Shaping a minibinder against a bacterial amidohydrolase

How does a small protein cover exposed aromatic rings while also satisfying the polar groups around them? That is the problem at this site on a bacterial amidohydrolase, where a helix bearing tryptophan, histidine and tyrosine lies beside loops offering backbone groups, serines and glutamates.

Target sequence: MAQKPQFYPEEIERLRQAWQEMMQRRSEGIGSAWGDHYKLVAILRDCGVDAEFESSSQVENYVEHVITYGEAPDIY

Starting binder, 92 residues: SLLNFSEEELRDFSKMAKFAVSMARRSKNRKKLLEEFAEDVESMGEDEAKMILIIAAKKYGLGSEEEILGLKSPEEIKDAIIELFDKAAAQQ

Structure prediction before any mutation:
């Protein structure tokens, strides 16, 4: 279960940009889901998030919540 | 060709491999997770998949580059990924 780290507006924008790039690559049928997911986690680590993920869907759920609500989810 | 990857691409592949091993160690259903990873990696391309395999083989002391280079079908490549990463995840 992740702590609720503080997210600055620029951190949220960085995650949103990476999310949009992931969605664009997915819509074009290029790239790698696992490649995109490790990059999202790397950004989360830069933001001070130390949450552990057990599946790739947990990564997407976590990031989607942060870019939508500005805070870490309680459950992902 | 496997020799045409940039330093940045090789670094990416190494980070992907480490990420996959880390997640597999924690997964409740490691086999299913690695099947998804293998499908994803193979879909990047045969050369990419073989390079990720070679990088992981060297990093974890598993398999051989010669055997990896000899893989001929998508199914063989995916099976090799699943087997190698499963063994890597079992190490300490």
């Amino acid at each position: 279960m992740a702590q609720k780290p503080q997210f600055y507006p620029e951190e949220i924008e960085r995650l949103r940009q990476a999310w949009q790039e992931m969605m664009q690559r997915r819509s074009e049928g290029i790239g790698s889901a696992w490649g995109d997911h490790y990059k999202l986690v790397a950004i989360l680590r830069d933001c001070g998030v130390d949450a552990e993920f057990e599946s790739s869907s947990q990564v997407e759920n976590y990031v989607e919540h942060v870019i939508t609500y500005g805070e870490a989810p309680d459950i992902y | 060709s496997l020799l045409n990857f940039s330093e940045e691409e090789l670094r990416d592949f190494s980070k992907m491999a480490k990420f996959a091993v880390s997640m597999a160690r924690r997964s409740k259903n490691r086999k299913k997770l690695l099947e998804e990873f293998a499908e994803d990696v193979e879909s990047m391309g045969e050369d990419e998949a073989k390079m990720i395999l070679i990088i992981a083989a060297k990093k974890y002391g598993l398999g051989s580059e010669e055997e990896i280079l000899g893989l001929k079908s998508p199914e063989e490549i995916k099976d090799a990924i699943i087997e190698l990463f499963d063994k890597a995840a079992a190490q300490q």

At the start, the binder's first helix lays Lys15, Met16, Phe19, Ala20 and Met23 across the region of target Trp34 and Tyr38. On either side, binder Asp12 and Arg26 form salt bridges with target Lys39 and Glu52, respectively. The second helix adds Leu33, Phe37, Asp40 and Met44 around target residues 32 to 34.

All structures and outcomes here are computed, with no binding experiment behind them. Each step makes one or more swaps in the parent, the best design so far, and is compared with it.

1. What happens with D12I+V41A, in the binder's first and second helices? Prediction: Binding is computed to be weaker. Binder Asp12 hydrogen-bonds to target Tyr38 and pairs with Lys39, neither of which isoleucine's side chain can do, while binder Val41 has no steady target contact. The variant has no reliable bound structure, and the two swaps cannot be judged separately.

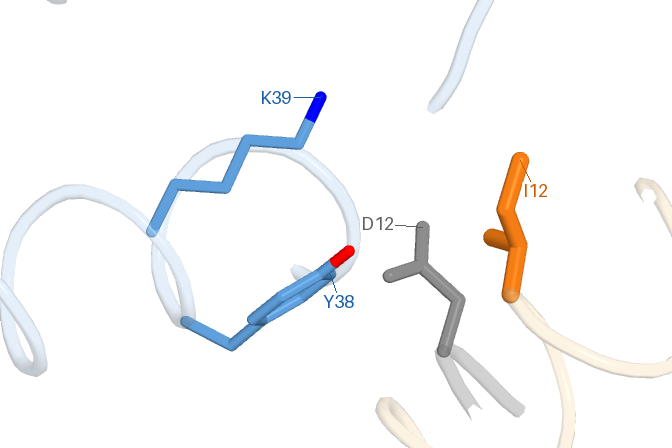
D12I near target Tyr38 and Lys39, with the old side chain gray, the new one orange and target residues blue. These views use one predicted model apiece and draw its polar contacts as dashes; the discussion ignores those that don't recur across predictions.

2. What does S43K do in the second helix? Prediction: The swap is computed to be unfavorable. Binder Ser43 makes no consistent contact in this parent, and the lysine variant cannot be placed with confidence, so the contacts leave the result unexplained.

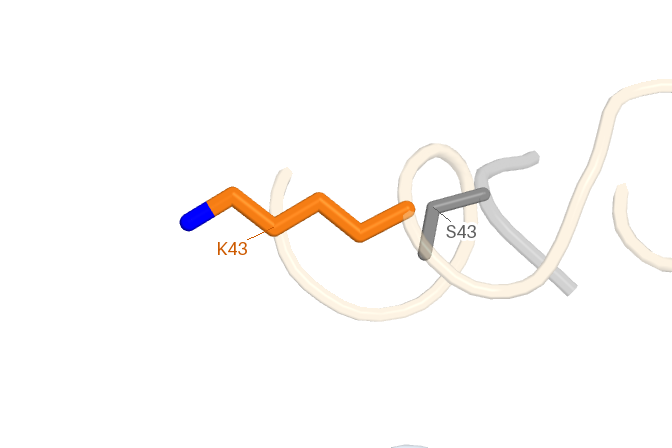
S43K, with no target residue near enough to be drawn.

3. How does the first helix respond to K15G+F19L? Prediction: Modelled affinity rises sharply, and this variant becomes the parent. Binder Lys15 rests against target Tyr38, which glycine only grazes. Leu19 keeps the phenylalanine's contacts with target Trp34, His37 and Tyr38 but lets go of Val41. Elsewhere, binder Met23, Arg26 and Glu36 gain contacts with target Ser56, Glu54 and Trp34, respectively, while binder Asp12 loses its hydrogen bond to Tyr38 and Ala20 eases away from Trp34. Smaller side chains may let the helix settle more comfortably, though neither swap can take the credit alone.

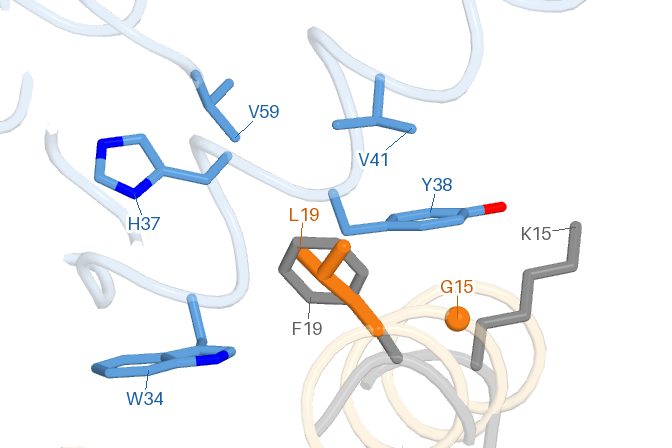
K15G+F19L with target Trp34, His37, Tyr38, Val41 and Val59.

4. What follows from A20F, in the first helix? Prediction: Computed binding is much weaker. Binder Ala20 only brushes target Trp34, whereas phenylalanine packs against it. However, binder Met16 and Leu19 both lose that ring, and Leu19 also loses target His37. The added bulk seems to displace its neighbors, at a cost that new contacts, including a hydrogen bond from binder Ser27 to target Glu54, do not repay.

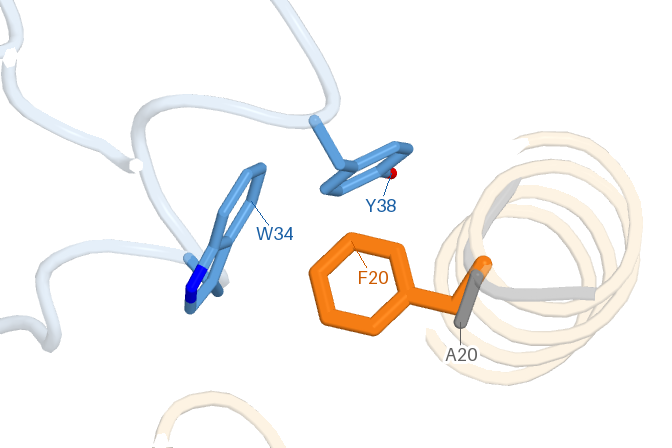
A20F beside target Trp34 and Tyr38, with the parent laid onto the variant's pose.

5. Does L19I, an exchange of isomers, matter? Prediction: The predicted effect is strongly negative. Binder Leu19 touches target Trp34, His37 and Tyr38, while isoleucine meets Tyr38 and Val41. Binder Ala20 regains Trp34, but the contacts that Arg26 and Glu36 gained in step 3 disappear. Branching next to the backbone probably changes how the first helix sits.

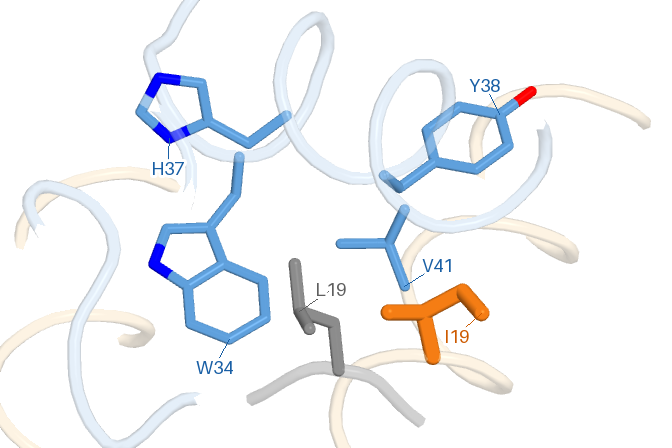
L19I among target Trp34, His37, Tyr38 and Val41.

6. What about M16E+L33E, which adds a glutamate to each of the first two helices? Prediction: The pair is predicted to destabilize the complex severely. In the parent, binder Met16 covers target Trp34 and Gly35, and binder Leu33 also meets Trp34. No dependable pose emerges for the variant. Burying charge against the tryptophan is a likely cost, although either swap could dominate.

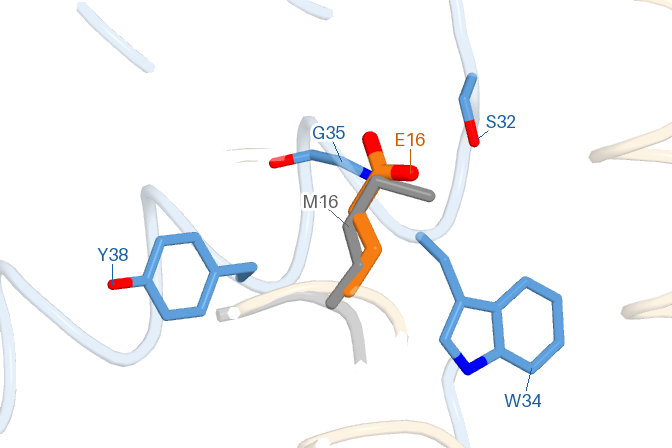
M16E with target Ser32, Trp34, Gly35 and Tyr38.

7. How does R26M+E36A, removing a charge from each of those helices, fare? Prediction: Computed affinity falls. Methionine keeps binder Arg26's contact with target Glu54 but loses both the packing and the salt bridge with Glu52. Binder position 36 still touches target Trp34 as alanine. The missing charge pair is the plausible cause, though it is not tested alone.

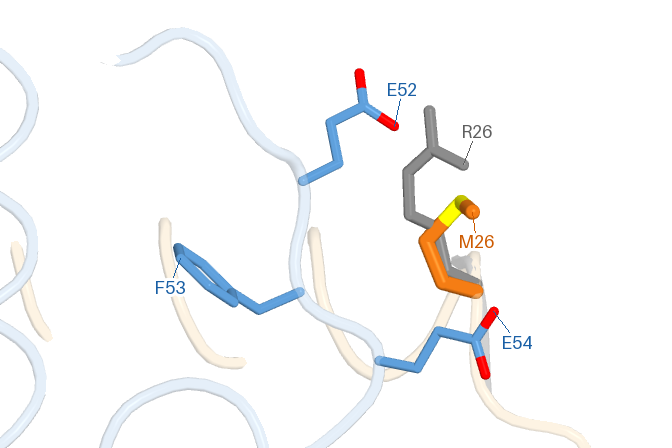
R26M beside target Glu52, Phe53 and Glu54.

8. What is the effect of D40L in the second helix? Prediction: It is computed to be highly unfavorable. Binder Asp40 lies against target Ser32 and hydrogen-bonds to the backbone of Ala33 and Trp34. A carboxylate suits the free amide groups at the start of a helix, and leucine would probably cover them without satisfying them. The variant's placement is uncertain.

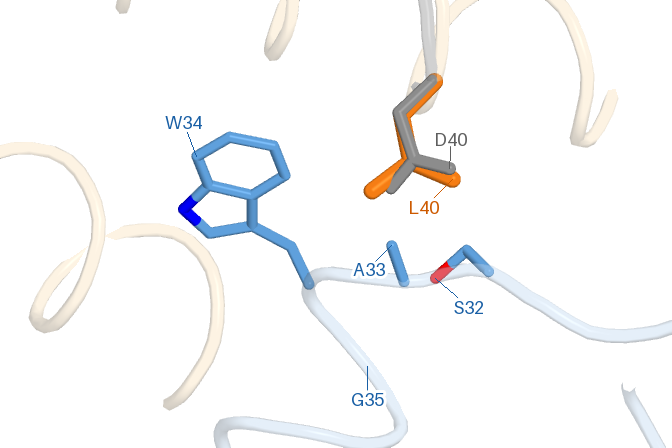
D40L laid onto the parent's pose, near target Ser32, Ala33, Trp34 and Gly35.

9. And F37L, a turn away on the same helix? Prediction: Predicted binding is stronger, so the swap is carried forward in a new parent. Leucine packs against target Trp34, as phenylalanine does. Binder Met16 gains a backbone hydrogen bond to Trp34 and contact with target Tyr38, and binder Leu19 reaches target Val41. In exchange, Leu19 and Met23 leave Trp34, and Met23 also leaves target Ser56. The smaller side chain may give the tryptophan room to seat differently.

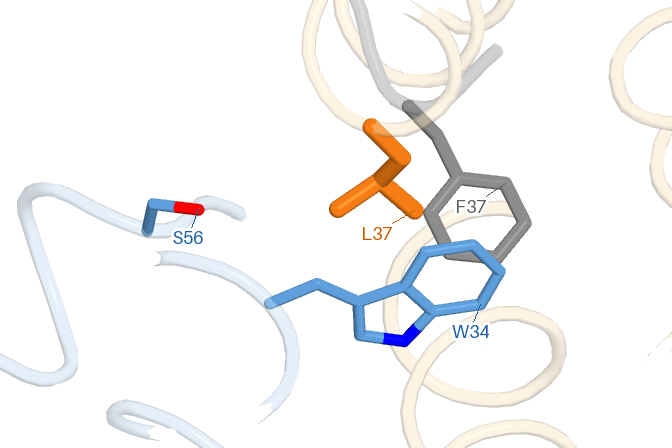
F37L with target Trp34 and Ser56.

10. How does this parent take D12I+S43K? Prediction: Expected affinity falls steeply. Binder Asp12 now rests on target Tyr38, and binder Ser43 hydrogen-bonds to the backbone of target Gly31. The variant yields no trustworthy complex. Disturbing both edges of the interface at once may be the reason.

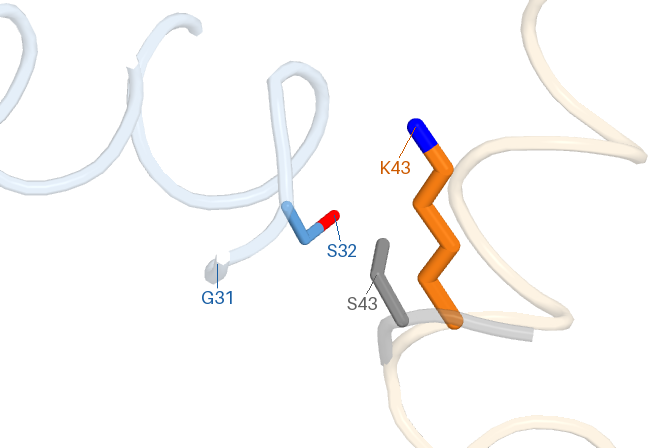
S43K near target Gly31 and Ser32.

11. What comes of S43K+K59R? Prediction: Computed binding is about the same, and the parent stays. Lysine replaces binder Ser43's hydrogen bond with packing against target Gly31, perhaps an even trade. Binder position 59, in the third helix, has no lasting target contact as either lysine or arginine.

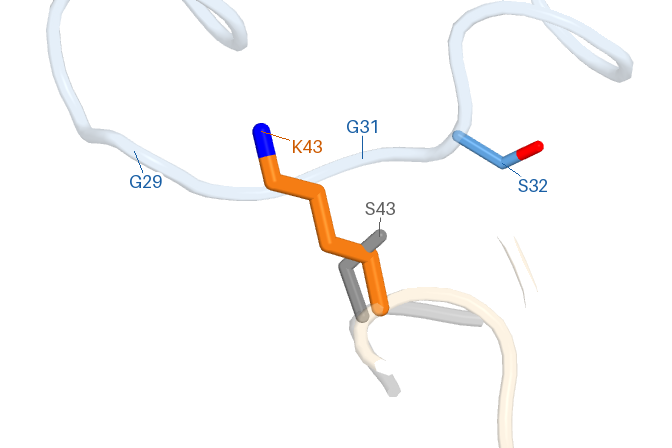
S43K with target Gly29, Gly31 and Ser32.

12. Where does D12N+L37I lead? Prediction: The computed effect is large and negative. The parent's Asp12 and Leu37 lie against target Tyr38 and Trp34, respectively, and their replacements cannot be located reliably. Isoleucine's shape may fit the tryptophan poorly, but the lost charge at binder position 12 could also contribute.

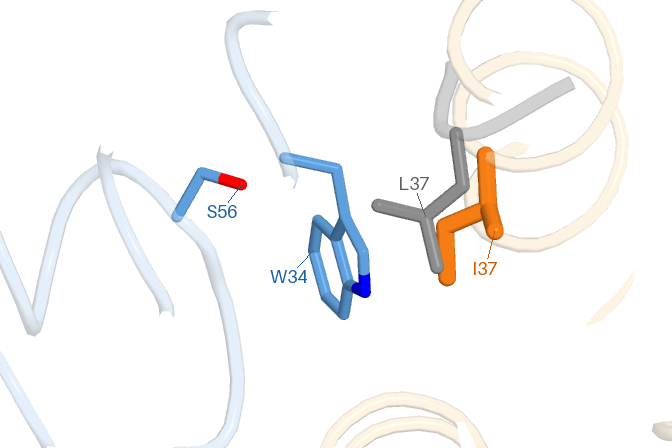
L37I beside target Trp34 and Ser56.

13. What does R26M+I52P do? Prediction: It is predicted to destabilize the complex greatly. Binder Met26 touches target Glu52 and Glu54 but lacks arginine's salt bridge. In the third helix, Pro52 retains isoleucine's contact with target Trp34, while binder Met44 loses its own. Proline has no backbone amide hydrogen and may distort the helix, adding to any cost of the lost charge.

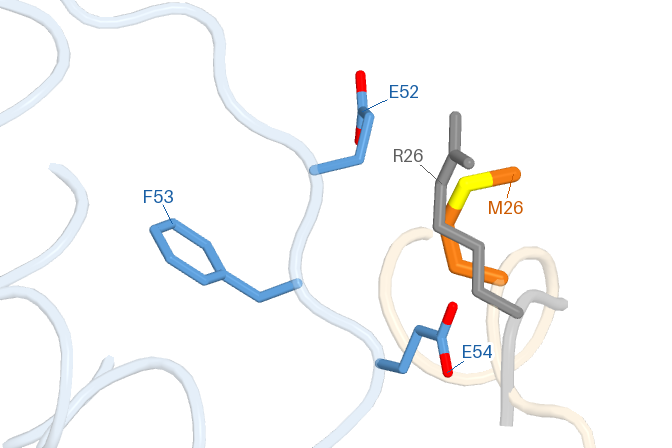
R26M with target Glu52, Phe53 and Glu54.

14. How does D12I behave by itself? Prediction: Modelled binding is weaker. Both aspartate and isoleucine touch target Tyr38, so the contacts offer no clear explanation. An acidic side chain may simply suit this edge, close to target Lys39, better than a hydrophobic one.

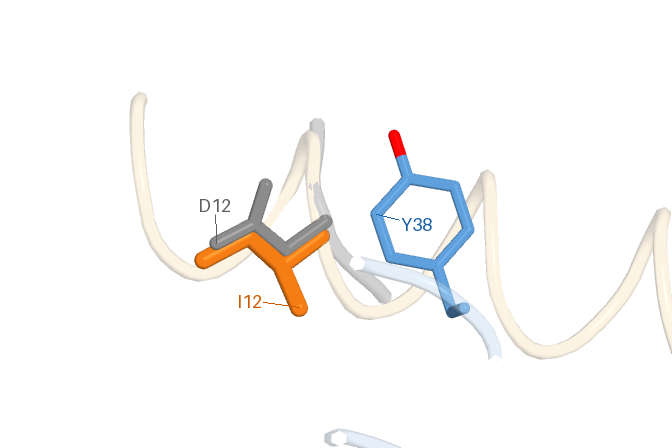
D12I next to target Tyr38.

15. What results from M16K+L33I? Prediction: The combination is computed to be very unfavorable. Binder Met16 fits against target Trp34, Gly35 and Tyr38, whereas Leu33 now only skims target Glu54 and Ser55. The variant has no convincing bound arrangement. As in step 6, charge at position 16 is suspect, but both steps also alter binder position 33.

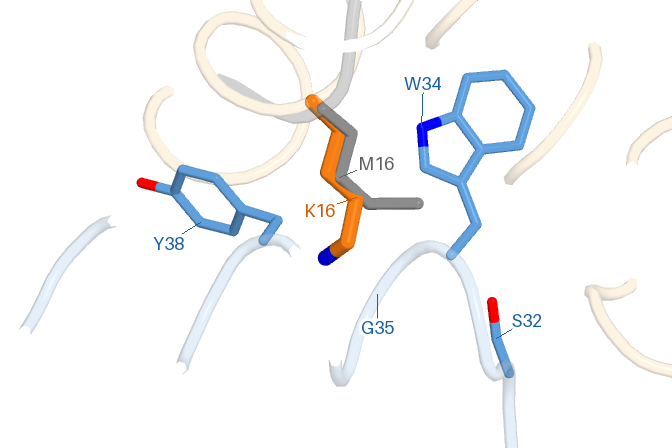
M16K laid onto the parent's pose, with target Ser32, Trp34, Gly35 and Tyr38.

16. What does S43K alone do to the current parent? Prediction: Predicted affinity is essentially unchanged, and the swap is not kept. Packing on target Gly31 again replaces the hydrogen bond. The same swap is computed to be unfavorable in step 2, and with D12I in step 10 the predicted loss exceeds that of D12I alone, so its effect appears to depend on the surrounding sequence.

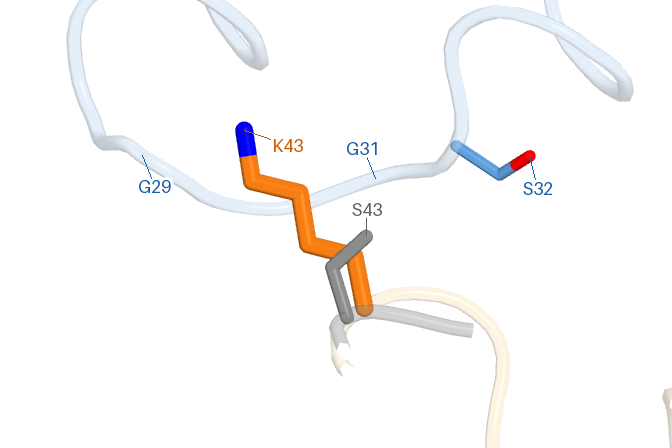
S43K alongside target Gly29, Gly31 and Ser32.

17. What of F85Y, in the fifth helix? Prediction: The predicted effect is negative. Either ring at binder position 85 contacts target Trp34, so no lost contact accounts for it. Tyrosine's hydroxyl may be crowded or lack a partner in these nonpolar surroundings.

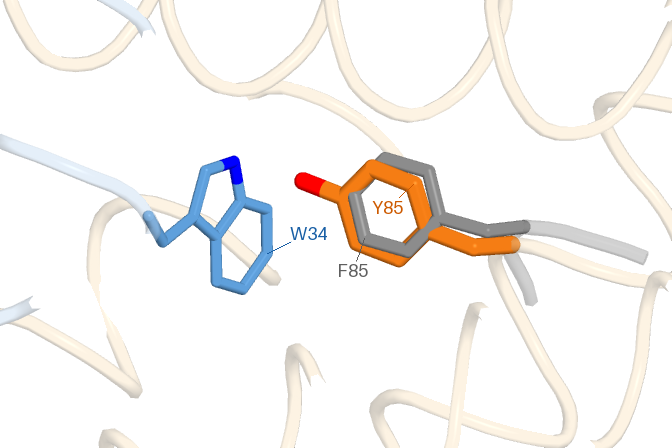
F85Y beside target Trp34.

18. How does G15V play out in the first helix? Prediction: Computed affinity falls a long way. Binder Gly15 lies just within reach of target Tyr38, and the valine variant finds no well-defined pose. A branched side chain may obstruct close approach to the ring, which would fit step 3, where lysine is removed from this position.

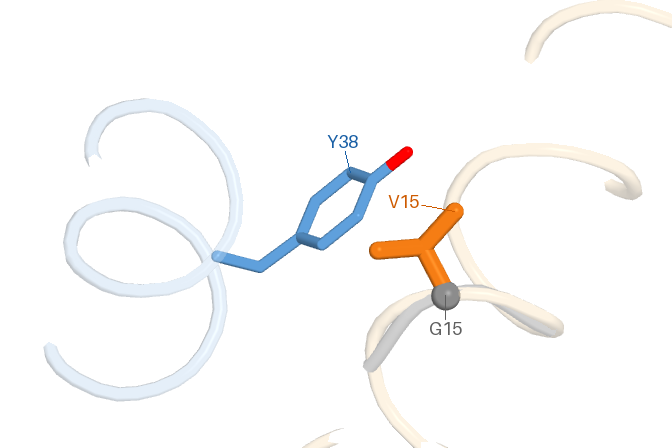
G15V laid onto the parent's pose, near target Tyr38.

19. What changes with M23I, further along that helix? Prediction: Binding is predicted to be far weaker. Isoleucine touches target Phe53, Glu54 and Ser55, just as binder Met23 does, so the contacts do not explain the loss. Flexible, unbranched methionine may follow this loop more closely.

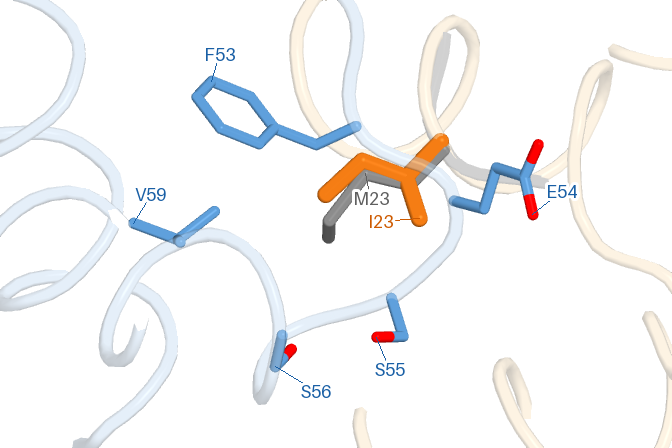
M23I with target Phe53, Glu54, Ser55, Ser56 and Val59.

The best design overall is the parent from step 9, carrying K15G+F19L+F37L. Its predicted binding is much stronger than that of the starting binder, and its interface is modelled with confidence.

Final sequence: SLLNFSEEELRDFSGMAKLAVSMARRSKNRKKLLEELAEDVESMGEDEAKMILIIAAKKYGLGSEEEILGLKSPEEIKDAIIELFDKAAAQQ

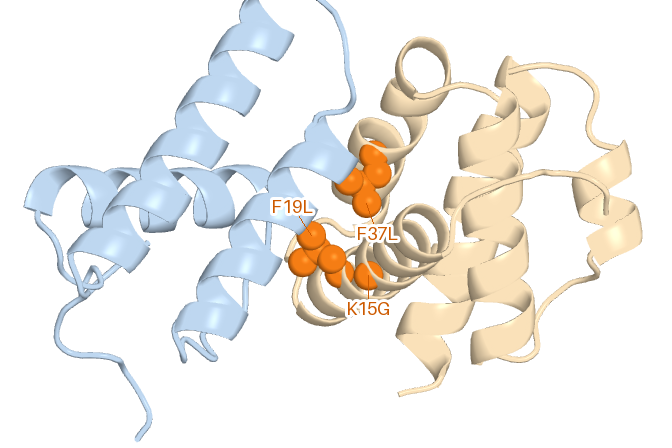
The whole final complex, with the target pale blue, the binder pale orange and the side chains that differ from the start as orange spheres.

What does this target want from a binder? The predictions favor a roomy, nonpolar pocket for target Trp34, lined by binder Met16, Ala20, Leu37, Met44, Ile52, Ile81 and Phe85, with a hydrogen bond from the Met16 backbone. Leucine is favored over phenylalanine at position 37, and alanine over phenylalanine at 20. Beside target Tyr38, the favored pairing is binder Gly15 with Leu19, where valine and isoleucine, respectively, each bring a large predicted loss.

Around that core, the predictions favor matched polar groups: binder Asp40 for target Ser32 and the backbone of Ala33 and Trp34, binder Asp12 at the edge by Tyr38, and probably binder Arg26 for target Glu52, although that arginine is changed only in paired swaps. Binder Met23 suits the target loop from Phe53 to Ser55. Position 43 accepts serine or lysine in the final design.

The predictions argue against isoleucine at binder positions 12, 19 and 23, leucine at 40 and an added hydroxyl at 85. Paired swaps also cast doubt on charge at 16, isoleucine at 37 and proline at 52. Side-chain shape appears to matter as much as hydrophobicity here, since a swap can keep the same target neighbors and still weaken predicted binding.